Nanobody variants against ribosomal silencing factor RsfS

The target was RsfS from Gammaproteobacteria, a protein that binds the large ribosomal subunit and keeps it from joining the small one.

Target sequence: MQSKTLREFIIDKLDDLKGDAIVAIDVQGKSDITDCMILCTGTSTRHVSALADNLIQESRLAGIRALGTEGQKLSDWVVIDFGEVIVHVMQEESRRVYELEALWSE

Starting nanobody (VHH) sequence: EVQLVESGGGLVQPGGSLRLSCAASGFTISKNIMSWVRQAPGKGLEWIGRILLKGNTDYNPSLESLVTISRDNSKNTLYLQMNSLRAEDTATYYCARASPGFGPNYLSGLDYWGQGTTVTVSS

Predicted structure:
Amino acid sequence: MQSKTLREFIIDKLDDLKGDAIVAIDVQGKSDITDCMILCTGTSTRHVSALADNLIQESRLAGIRALGTEGQKLSDWVVIDFGEVIVHVMQEESRRVYELEALWSE
Amino acid sequence: EVQLVESGGGLVQPGGSLRLSCAASGFTISKNIMSWVRQAPGKGLEWIGRILLKGNTDYNPSLESLVTISRDNSKNTLYLQMNSLRAEDTATYYCARASPGFGPNYLSGLDYWGQGTTVTVSS
């Protein structure tokens, strides 16, 4: 699956479960490890967990295998690595503290 | 090109203090999340701490009372101050920059690493 198509799939699955403030950032000129970051806010640890678990399950069913995941235990910040896209599902506090959008945006 | 060069390592006696430096080029330290990581001989990597965009710091709880991370933006240099050093603090110390995979796992999501500087704590 091309990174553009994968990006659209991921955004759709996050939106399906009412993920908030979904942002896609092109990082090709800033990092070699991936093409795109997708940030999404969940309203609680349960919502973050649900967003992440659904994305992982739906991607597997679509034949798209995540290369790794982190943070599912606490679910205040979950990272899902698809290779060409890396997804961050975060509670608002974590998103504000780490400022990943500011870090990777121009 | 991104480069990170650690310095300031060496031999120090137990109870001593040491300040390590990490000079960065090819990017601006104050616009990045930076981490310190160490590796003791024969052991895995251990995360020490990180400094965020606003300058606030987050430390490994087991090391928090012994270390301080700071930066000097005019010199584009990251620092690690270590106090009350013990033999178990003998390690190679690395600075590293956050990647887009940077997340709750302290050791993953670091894309550029220095060569490291070796600290030996021995009486």
């Amino acid at each position: 699956m091309q990174s553009k198509t994968l990006r659209e799939f991921i955004i759709d699955k996050l939106d399906d479960l009412k993920g908030d403030a979904i942002v896609a950032i092109d990082v090709q000129g800033k990092s070699d490890i991936t093409d795109c970051m997708i940030l999404c806010t969940g309203t609680s640890t349960r919502h973050v967990s649900a967003l992440a678990d659904n994305l992982i399950q739906e991607s597997r069913l679509a034949g798209i295998r995540a290369l790794g995941t982190e943070g599912q235990k606490l679910s205040d910040w979950v990272v899902i690595d698809f290779g060409e896209v890396i997804v961050h599902v975060m509670q608002e506090e974590s998103r504000r503290v780490y400022e990943l959008e500011a870090l990777w945006s121009e | 090109e991104v480069q990170l060069v650690e310095s300031g390592g060496g031999l120090v006696q137990p109870g001593g203090s040491l300040r390590l430096s990490c000079a960065a080029s090819g990017f601006t330290i104050s616009k990045n999340i930076m981490s310190w990581v160490r590796q003791a001989p024969g052991k895995g990597l251990e995360w020490i701490g990180r400094i965020l965009l606003k300058g606030n710091t987050d430390y490994n709880p087991s090391l928090e009372s012994l270390v301080t991370i700071s930066r000097d933006n005019s010199k584009n240099t990251l620092y690690l101050q270590m106090n009350s050093l013990r033999a178990e603090d003998t390690a190679t110390y690395y600075c590293a920059r956050a990647s887009p995979g940077f997340g709750p796992n302290y050791l993953s999501g670091l894309d550029y690493w220095g060569q490291g500087t070796t600290v030996t704590v021995s009486s």

The site on RsfS comprised a helical region carrying Tyr98, Leu103 and Trp104, strands carrying Met37, Glu70, Trp77 and His88, and a loop around Ser31 and Ile33. The starting nanobody set CDR1 and CDR2 against the helical region, while CDR3 reached across the strands and the loop. Numbering is sequential along each chain and follows no antibody scheme.

All structures and rankings here were computed, and no affinity was measured. In each round, a variant was compared with the parent, the best design up to that point.

1. S99I was strongly disfavored by the calculation, and the starting design remained the parent. Binder Ser99, in CDR3, had rested against target Ile33, but with isoleucine there the nanobody could not be placed reliably. A hydrophobic neighbor might seem to invite a hydrophobic partner, yet this position probably lacked room for a larger, branched side chain.

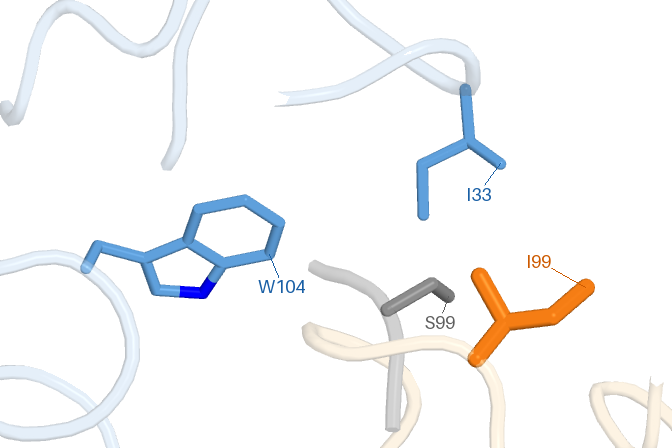
The S99I mutation near target Ile33 and Trp104, with the old side chain in gray, the new one in orange and target residues in blue. The close-ups each come from a single predicted structure, whose polar contacts are dashed; the description keeps to bonds found in a majority of the models.

2. F102I ranked higher and became the parent. In CDR3, Phe102 had lain against target Trp77 and Tyr98. Ile102 kept the contact with Trp77 and exchanged Tyr98 for target Leu100, while binder Asn32 lost its packing against target Leu103. A smaller aliphatic group may have fitted this hydrophobic patch more comfortably than a rigid ring.

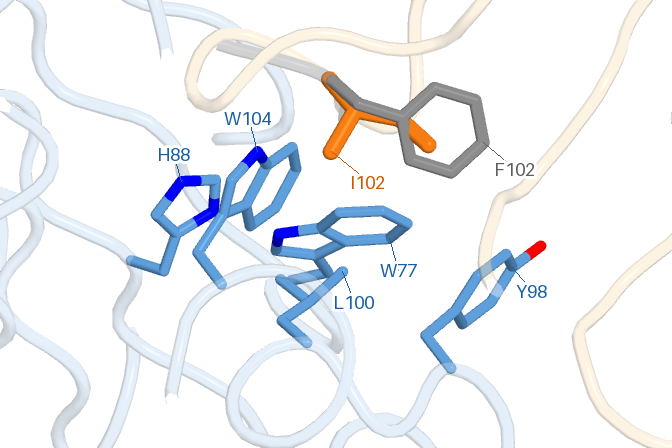
The F102I mutation among target Trp77, His88, Tyr98, Leu100 and Trp104.

3. L52I/S99F produced a large predicted loss and was discarded. In the parent, Leu52 of CDR2 had touched target Val97 and Tyr98, and binder Ser99 had met target Ile33. The variant had no dependable binding arrangement. Crowding at binder position 99 would agree with round 1, although the altered branching at position 52 could also have contributed.

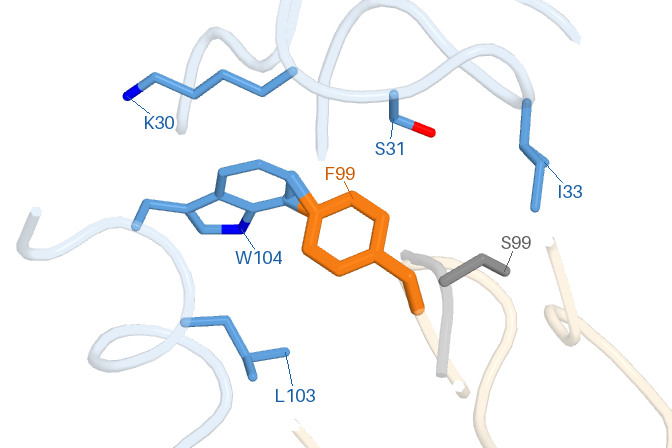
The S99F mutation with target Lys30, Ser31, Ile33, Leu103 and Trp104.

4. S99Q/D111P ranked far lower, so the parent stood. Binder Ser99 had contacted target Ile33, and Asp111, later in CDR3, had only grazed target Ser31 and Ile33. Again no trustworthy complex emerged. Glutamine is polar like serine but much longer, and proline restricts the backbone, so either mutation might have disturbed the loop.

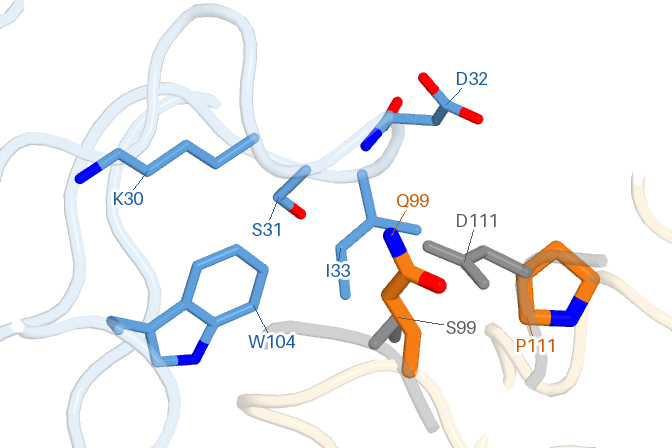
The S99Q/D111P mutations beside target Lys30, Ser31, Asp32, Ile33 and Trp104.

5. With G101F/S108T, the modelled interface deteriorated sharply, and neither CDR3 mutation was kept. Binder Gly101 had made only glancing contacts, whereas Phe101 pressed against target Ile33, Asp81 and Ile86. However, binder Ser99 and Pro100 lost their contacts with target Ile33, and binder Ile102 lost target Leu100. Thr108 also failed to retain the hydrogen bond from binder Ser108 to target Glu70. The new ring may have gained its contacts by displacing its neighbors, though that effect could not be separated from the missing bond.

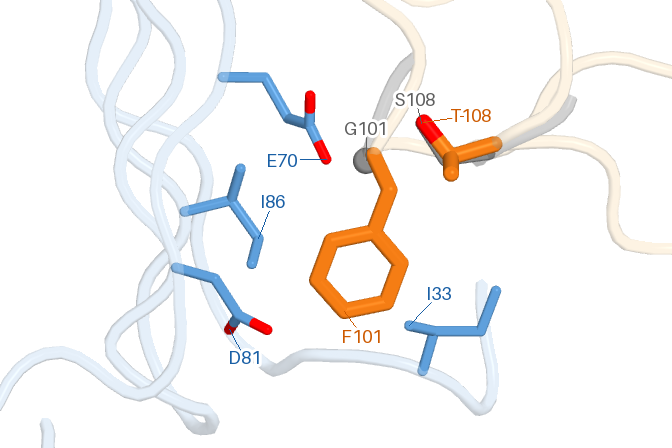
The G101F/S108T mutations with target Ile33, Glu70, Asp81 and Ile86.

6. D58E/D111M gave a predicted gain, and both mutations joined F102I in the parent. In CDR2, Glu58 preserved the hydrogen bond that Asp58 had made to target Tyr98, and its longer side chain also lay against that residue. Binder Met111 settled against target Trp104, where aspartate had merely brushed target Ser31 and Ile33. Binder Arg50, Leu52 and Ile102 gave up packing with target Tyr98, Val97 and Leu100, respectively. The new contacts with aromatic residues plausibly outweighed these losses, but neither mutation was tested alone.

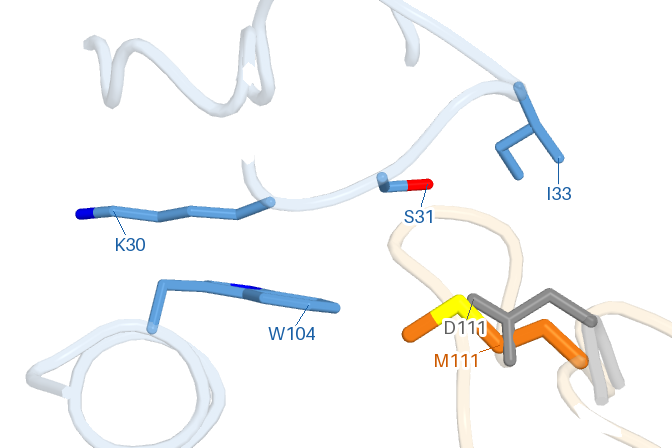
The D111M mutation near target Lys30, Ser31, Ile33 and Trp104.

7. K54G/I102F was predicted to be strongly deleterious and was dropped. Lys54 of CDR2 had leaned on target Glu99, whose charge complemented its own, while glycine made no lasting contact. Binder Phe102 still met target Trp77, but the nanobody shifted on the target. Removing the lysine, restoring the ring, or both could have caused the decline.

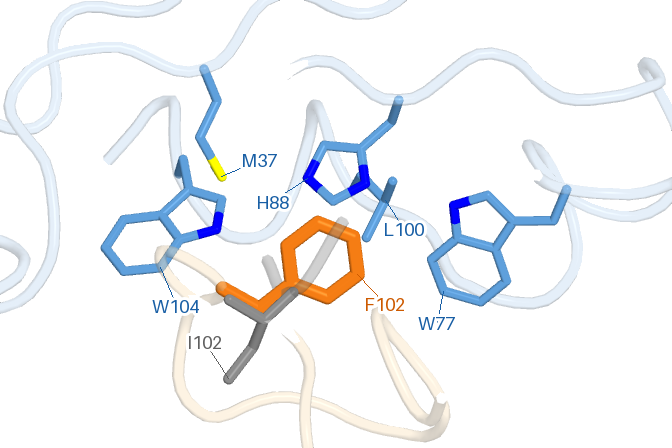
The I102F mutation with target Met37, Trp77, His88, Leu100 and Trp104, the parent being overlaid on the variant's pose.

8. T28H/I102Q ranked far below the parent, which was retained. Binder position 28, in CDR1, had no persistent target contact with either side chain. Binder Ile102 had sat against target Trp77, whereas Gln102 only skimmed Trp77 and target His88. Putting a polar amide in place of a hydrophobic contact was the likelier cause, although an indirect effect of His28 remained possible.

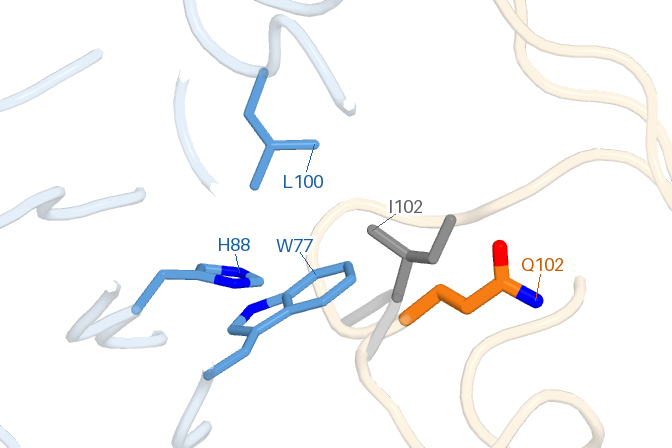
The I102Q mutation beside target Trp77, His88 and Leu100.

9. The calculation heavily disfavored L52F/I102F, and the parent was unchanged. Binder Leu52 and Ile102 had contacted target Tyr98 and Trp77, respectively, but with phenylalanine at both positions no reliable placement was found. Aromatic partners do not guarantee ring stacking, which requires space and a suitable angle. One or both new rings may have been too bulky.

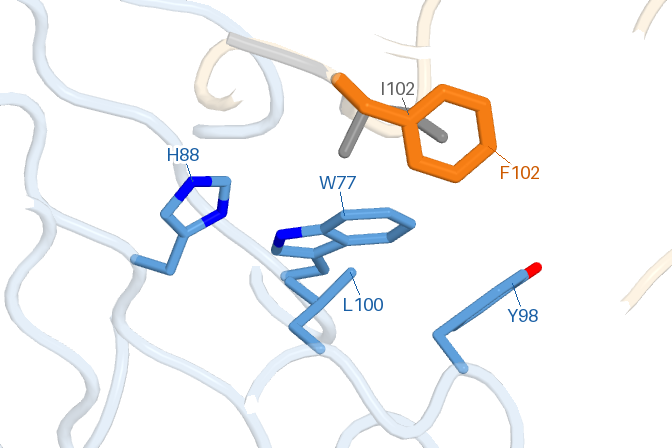
The I102F mutation among target Trp77, His88, Tyr98 and Leu100.

10. With I102V/Y106G the modelled interface improved, and both mutations were carried forward. Binder Val102 contacted target Trp77 as isoleucine had, and CDR3 position 106 made no sustained target contact as either tyrosine or glycine. The contacts therefore did not explain the gain. A more compact side chain at 102 or a freer backbone at 106 might have helped the loop settle.

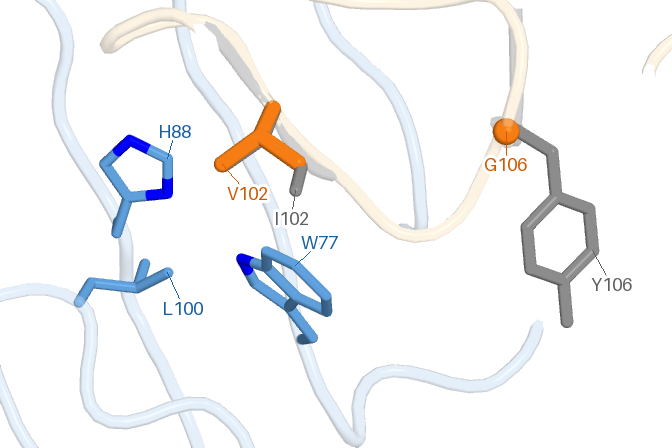
The I102V/Y106G mutations with target Trp77, His88 and Leu100.

11. P104V brought a large predicted loss and was rejected. Pro104 of CDR3 had nestled against target Glu70 and Trp77, and the valine variant could not be positioned with confidence. Since valine is also nonpolar and similar in size, the result suggested that proline's ring shape or its hold on the backbone mattered here.

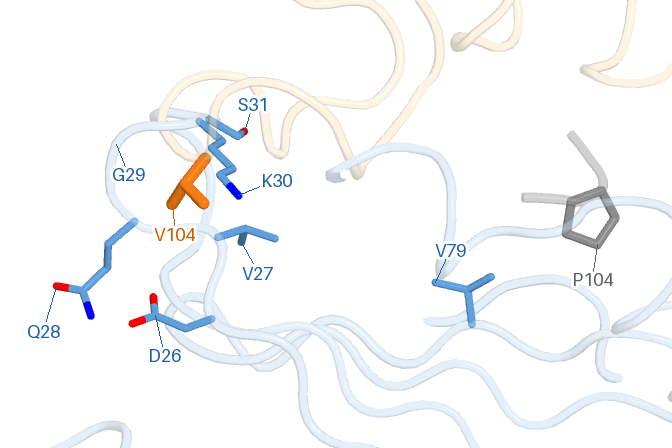
The P104V variant overlaid on the parent's pose, with target Asp26 through Ser31 and Val79.

12. N32L/E58P ranked lower and was not kept. Binder position 32, in CDR1, stayed in marginal contact with target Leu103. Binder Pro58 lost both the hydrogen bond and the close packing that Glu58 had made with target Tyr98, although binder Arg50 regained contact with that tyrosine. Proline's side chain cannot accept a hydrogen bond, which offered a plausible explanation for the pair's result.

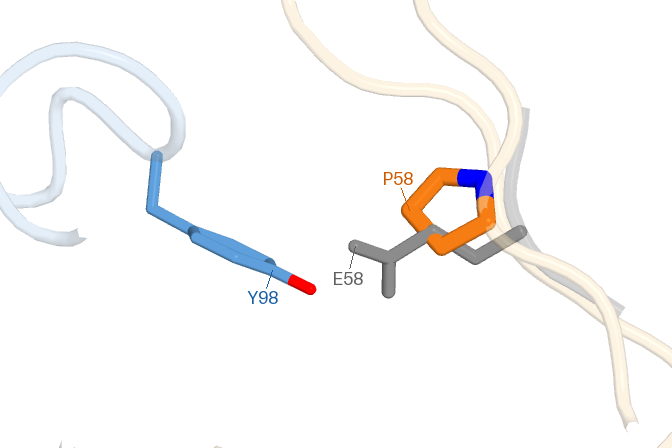
The E58P mutation beside target Tyr98.

13. E58W/P100S was strongly disfavored, leaving the parent in place. Binder Trp58 contacted target Val97 instead of bonding to Tyr98. In CDR3, Pro100 had fitted among target Ser31, Ile33, Thr34, Met37 and Trp104. Ser100 kept the contacts with Met37 and Trp104 and a backbone hydrogen bond to target His88, and it bonded to Ser31, but it no longer packed against Ile33 or Thr34. Binder Leu53 and Met111 also lost target Glu99 and Trp104, respectively. The new hydrogen bond apparently could not offset losses spread across both loops.

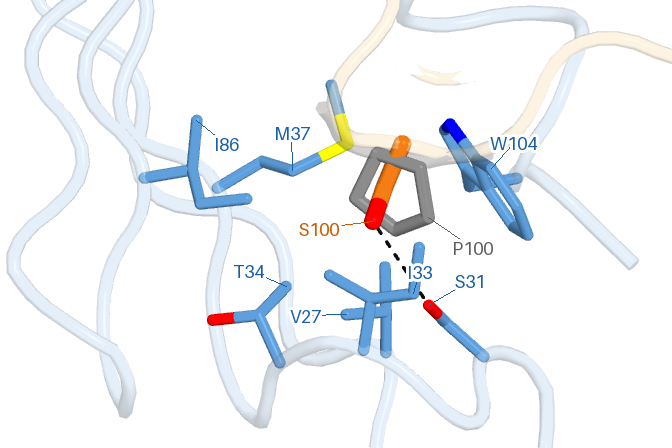
The P100S mutation among target Val27, Ser31, Ile33, Thr34, Met37, Ile86 and Trp104.

14. F27I/A98P was predicted to be deleterious and was set aside. Binder position 27, in CDR1, had no stable target contact before or after. At the base of CDR3, Ala98 had lightly touched target Trp104. Pro98 lay against target Leu103 instead, and binder Met111 lost its contact with Trp104. Proline may have reshaped the base of the loop, though replacing Phe27 could also have altered the nanobody's internal packing.

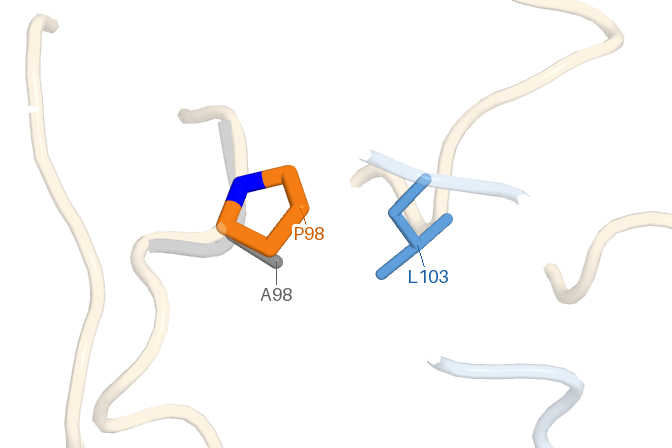
The A98P mutation next to target Leu103.

15. S108N/M111Y gave a predicted loss, and the parent was kept. Binder Asn108 maintained the hydrogen bond to target Glu70 and added packing against it. Binder Tyr111 contacted target Ile33, whereas Met111 had rested on target Trp104. Giving up the tryptophan contact seemed the more likely cost, but the two mutations were not separated.

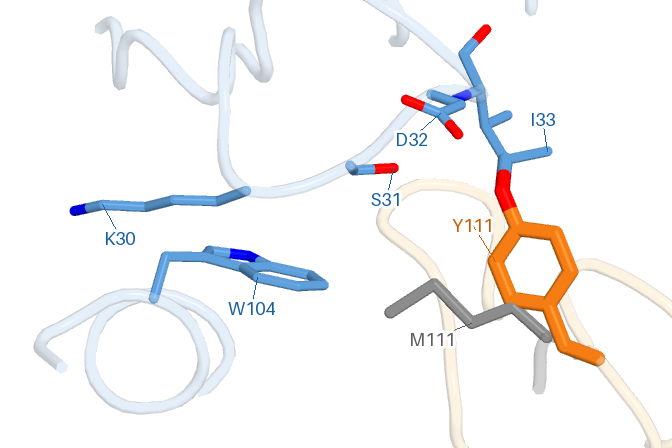
The M111Y mutation with target Lys30, Ser31, Asp32, Ile33 and Trp104.

16. A98F ranked far lower and was not adopted. Despite its size, binder Phe98 made only the faint contact with target Trp104 that alanine had made, while binder Pro100 lost its packing against target Ile33. As may have happened with proline in round 14, the replacement probably disturbed the way CDR3 lay on the target.

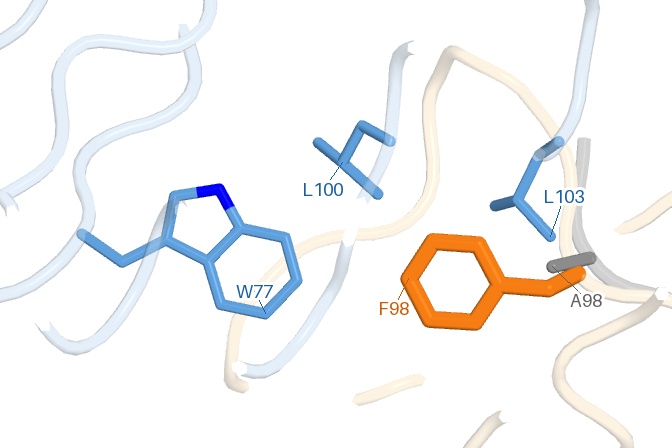
The A98F mutation with target Trp77, Leu100 and Leu103.

The best design overall was the variant from round 10, which differed from the start by D58E/F102V/Y106G/D111M. It ranked far above the starting nanobody, and its interface was predicted with confidence.

Final nanobody sequence: EVQLVESGGGLVQPGGSLRLSCAASGFTISKNIMSWVRQAPGKGLEWIGRILLKGNTEYNPSLESLVTISRDNSKNTLYLQMNSLRAEDTATYYCARASPGVGPNGLSGLMYWGQGTTVTVSS

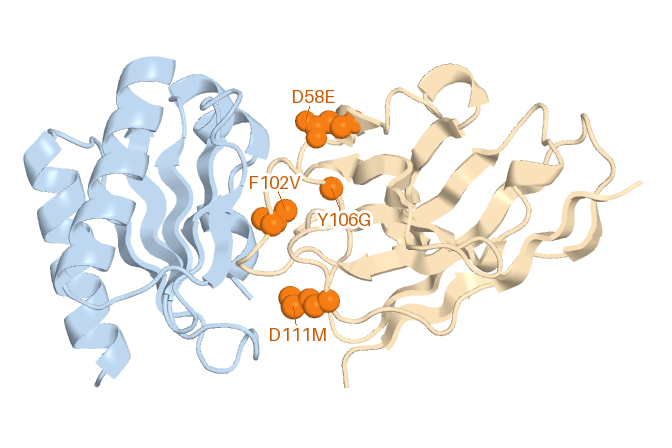
The whole final complex, with the target in pale blue, the binder in pale orange and the side chains that differ from the start as orange spheres.

The predictions favored a binder whose CDR3 carried most of the interface with compact side chains. Binder Pro100 sat between the target's Ile33 loop, Met37 and Trp104, with its backbone bonded to target His88. Binder Pro104 lay against target Glu70 and Trp77, while binder Ser108 and the backbone of Asn105 formed hydrogen bonds to Glu70. Single mutations supported keeping the binder's small Ala98 and Ser99 and its Pro104, and preferring isoleucine to phenylalanine at position 102, opposite target Trp77. Valine at 102, glycine at 106 and a flexible methionine at 111, reaching target Trp104, were each favored as part of a pair.

On the helical side of the site, the preferred design met target Tyr98 with an aliphatic Leu52 and a hydrogen-bonding Glu58. Binder Leu53 and Lys54 contacted target Glu99, and binder Ile33 and Leu53 covered target Leu103.

The calculation argued most directly against bulk at binder positions 98 and 99 and against replacing Pro104. With less certainty, because the mutations came in pairs, it also disfavored aromatic rings at binder positions 52, 58, 101 and 111, proline at 58, glutamine at 102, and the loss of Lys54 or Pro100. Several lower-ranked variants made new contacts, so any added contact had to be weighed against those lost around it.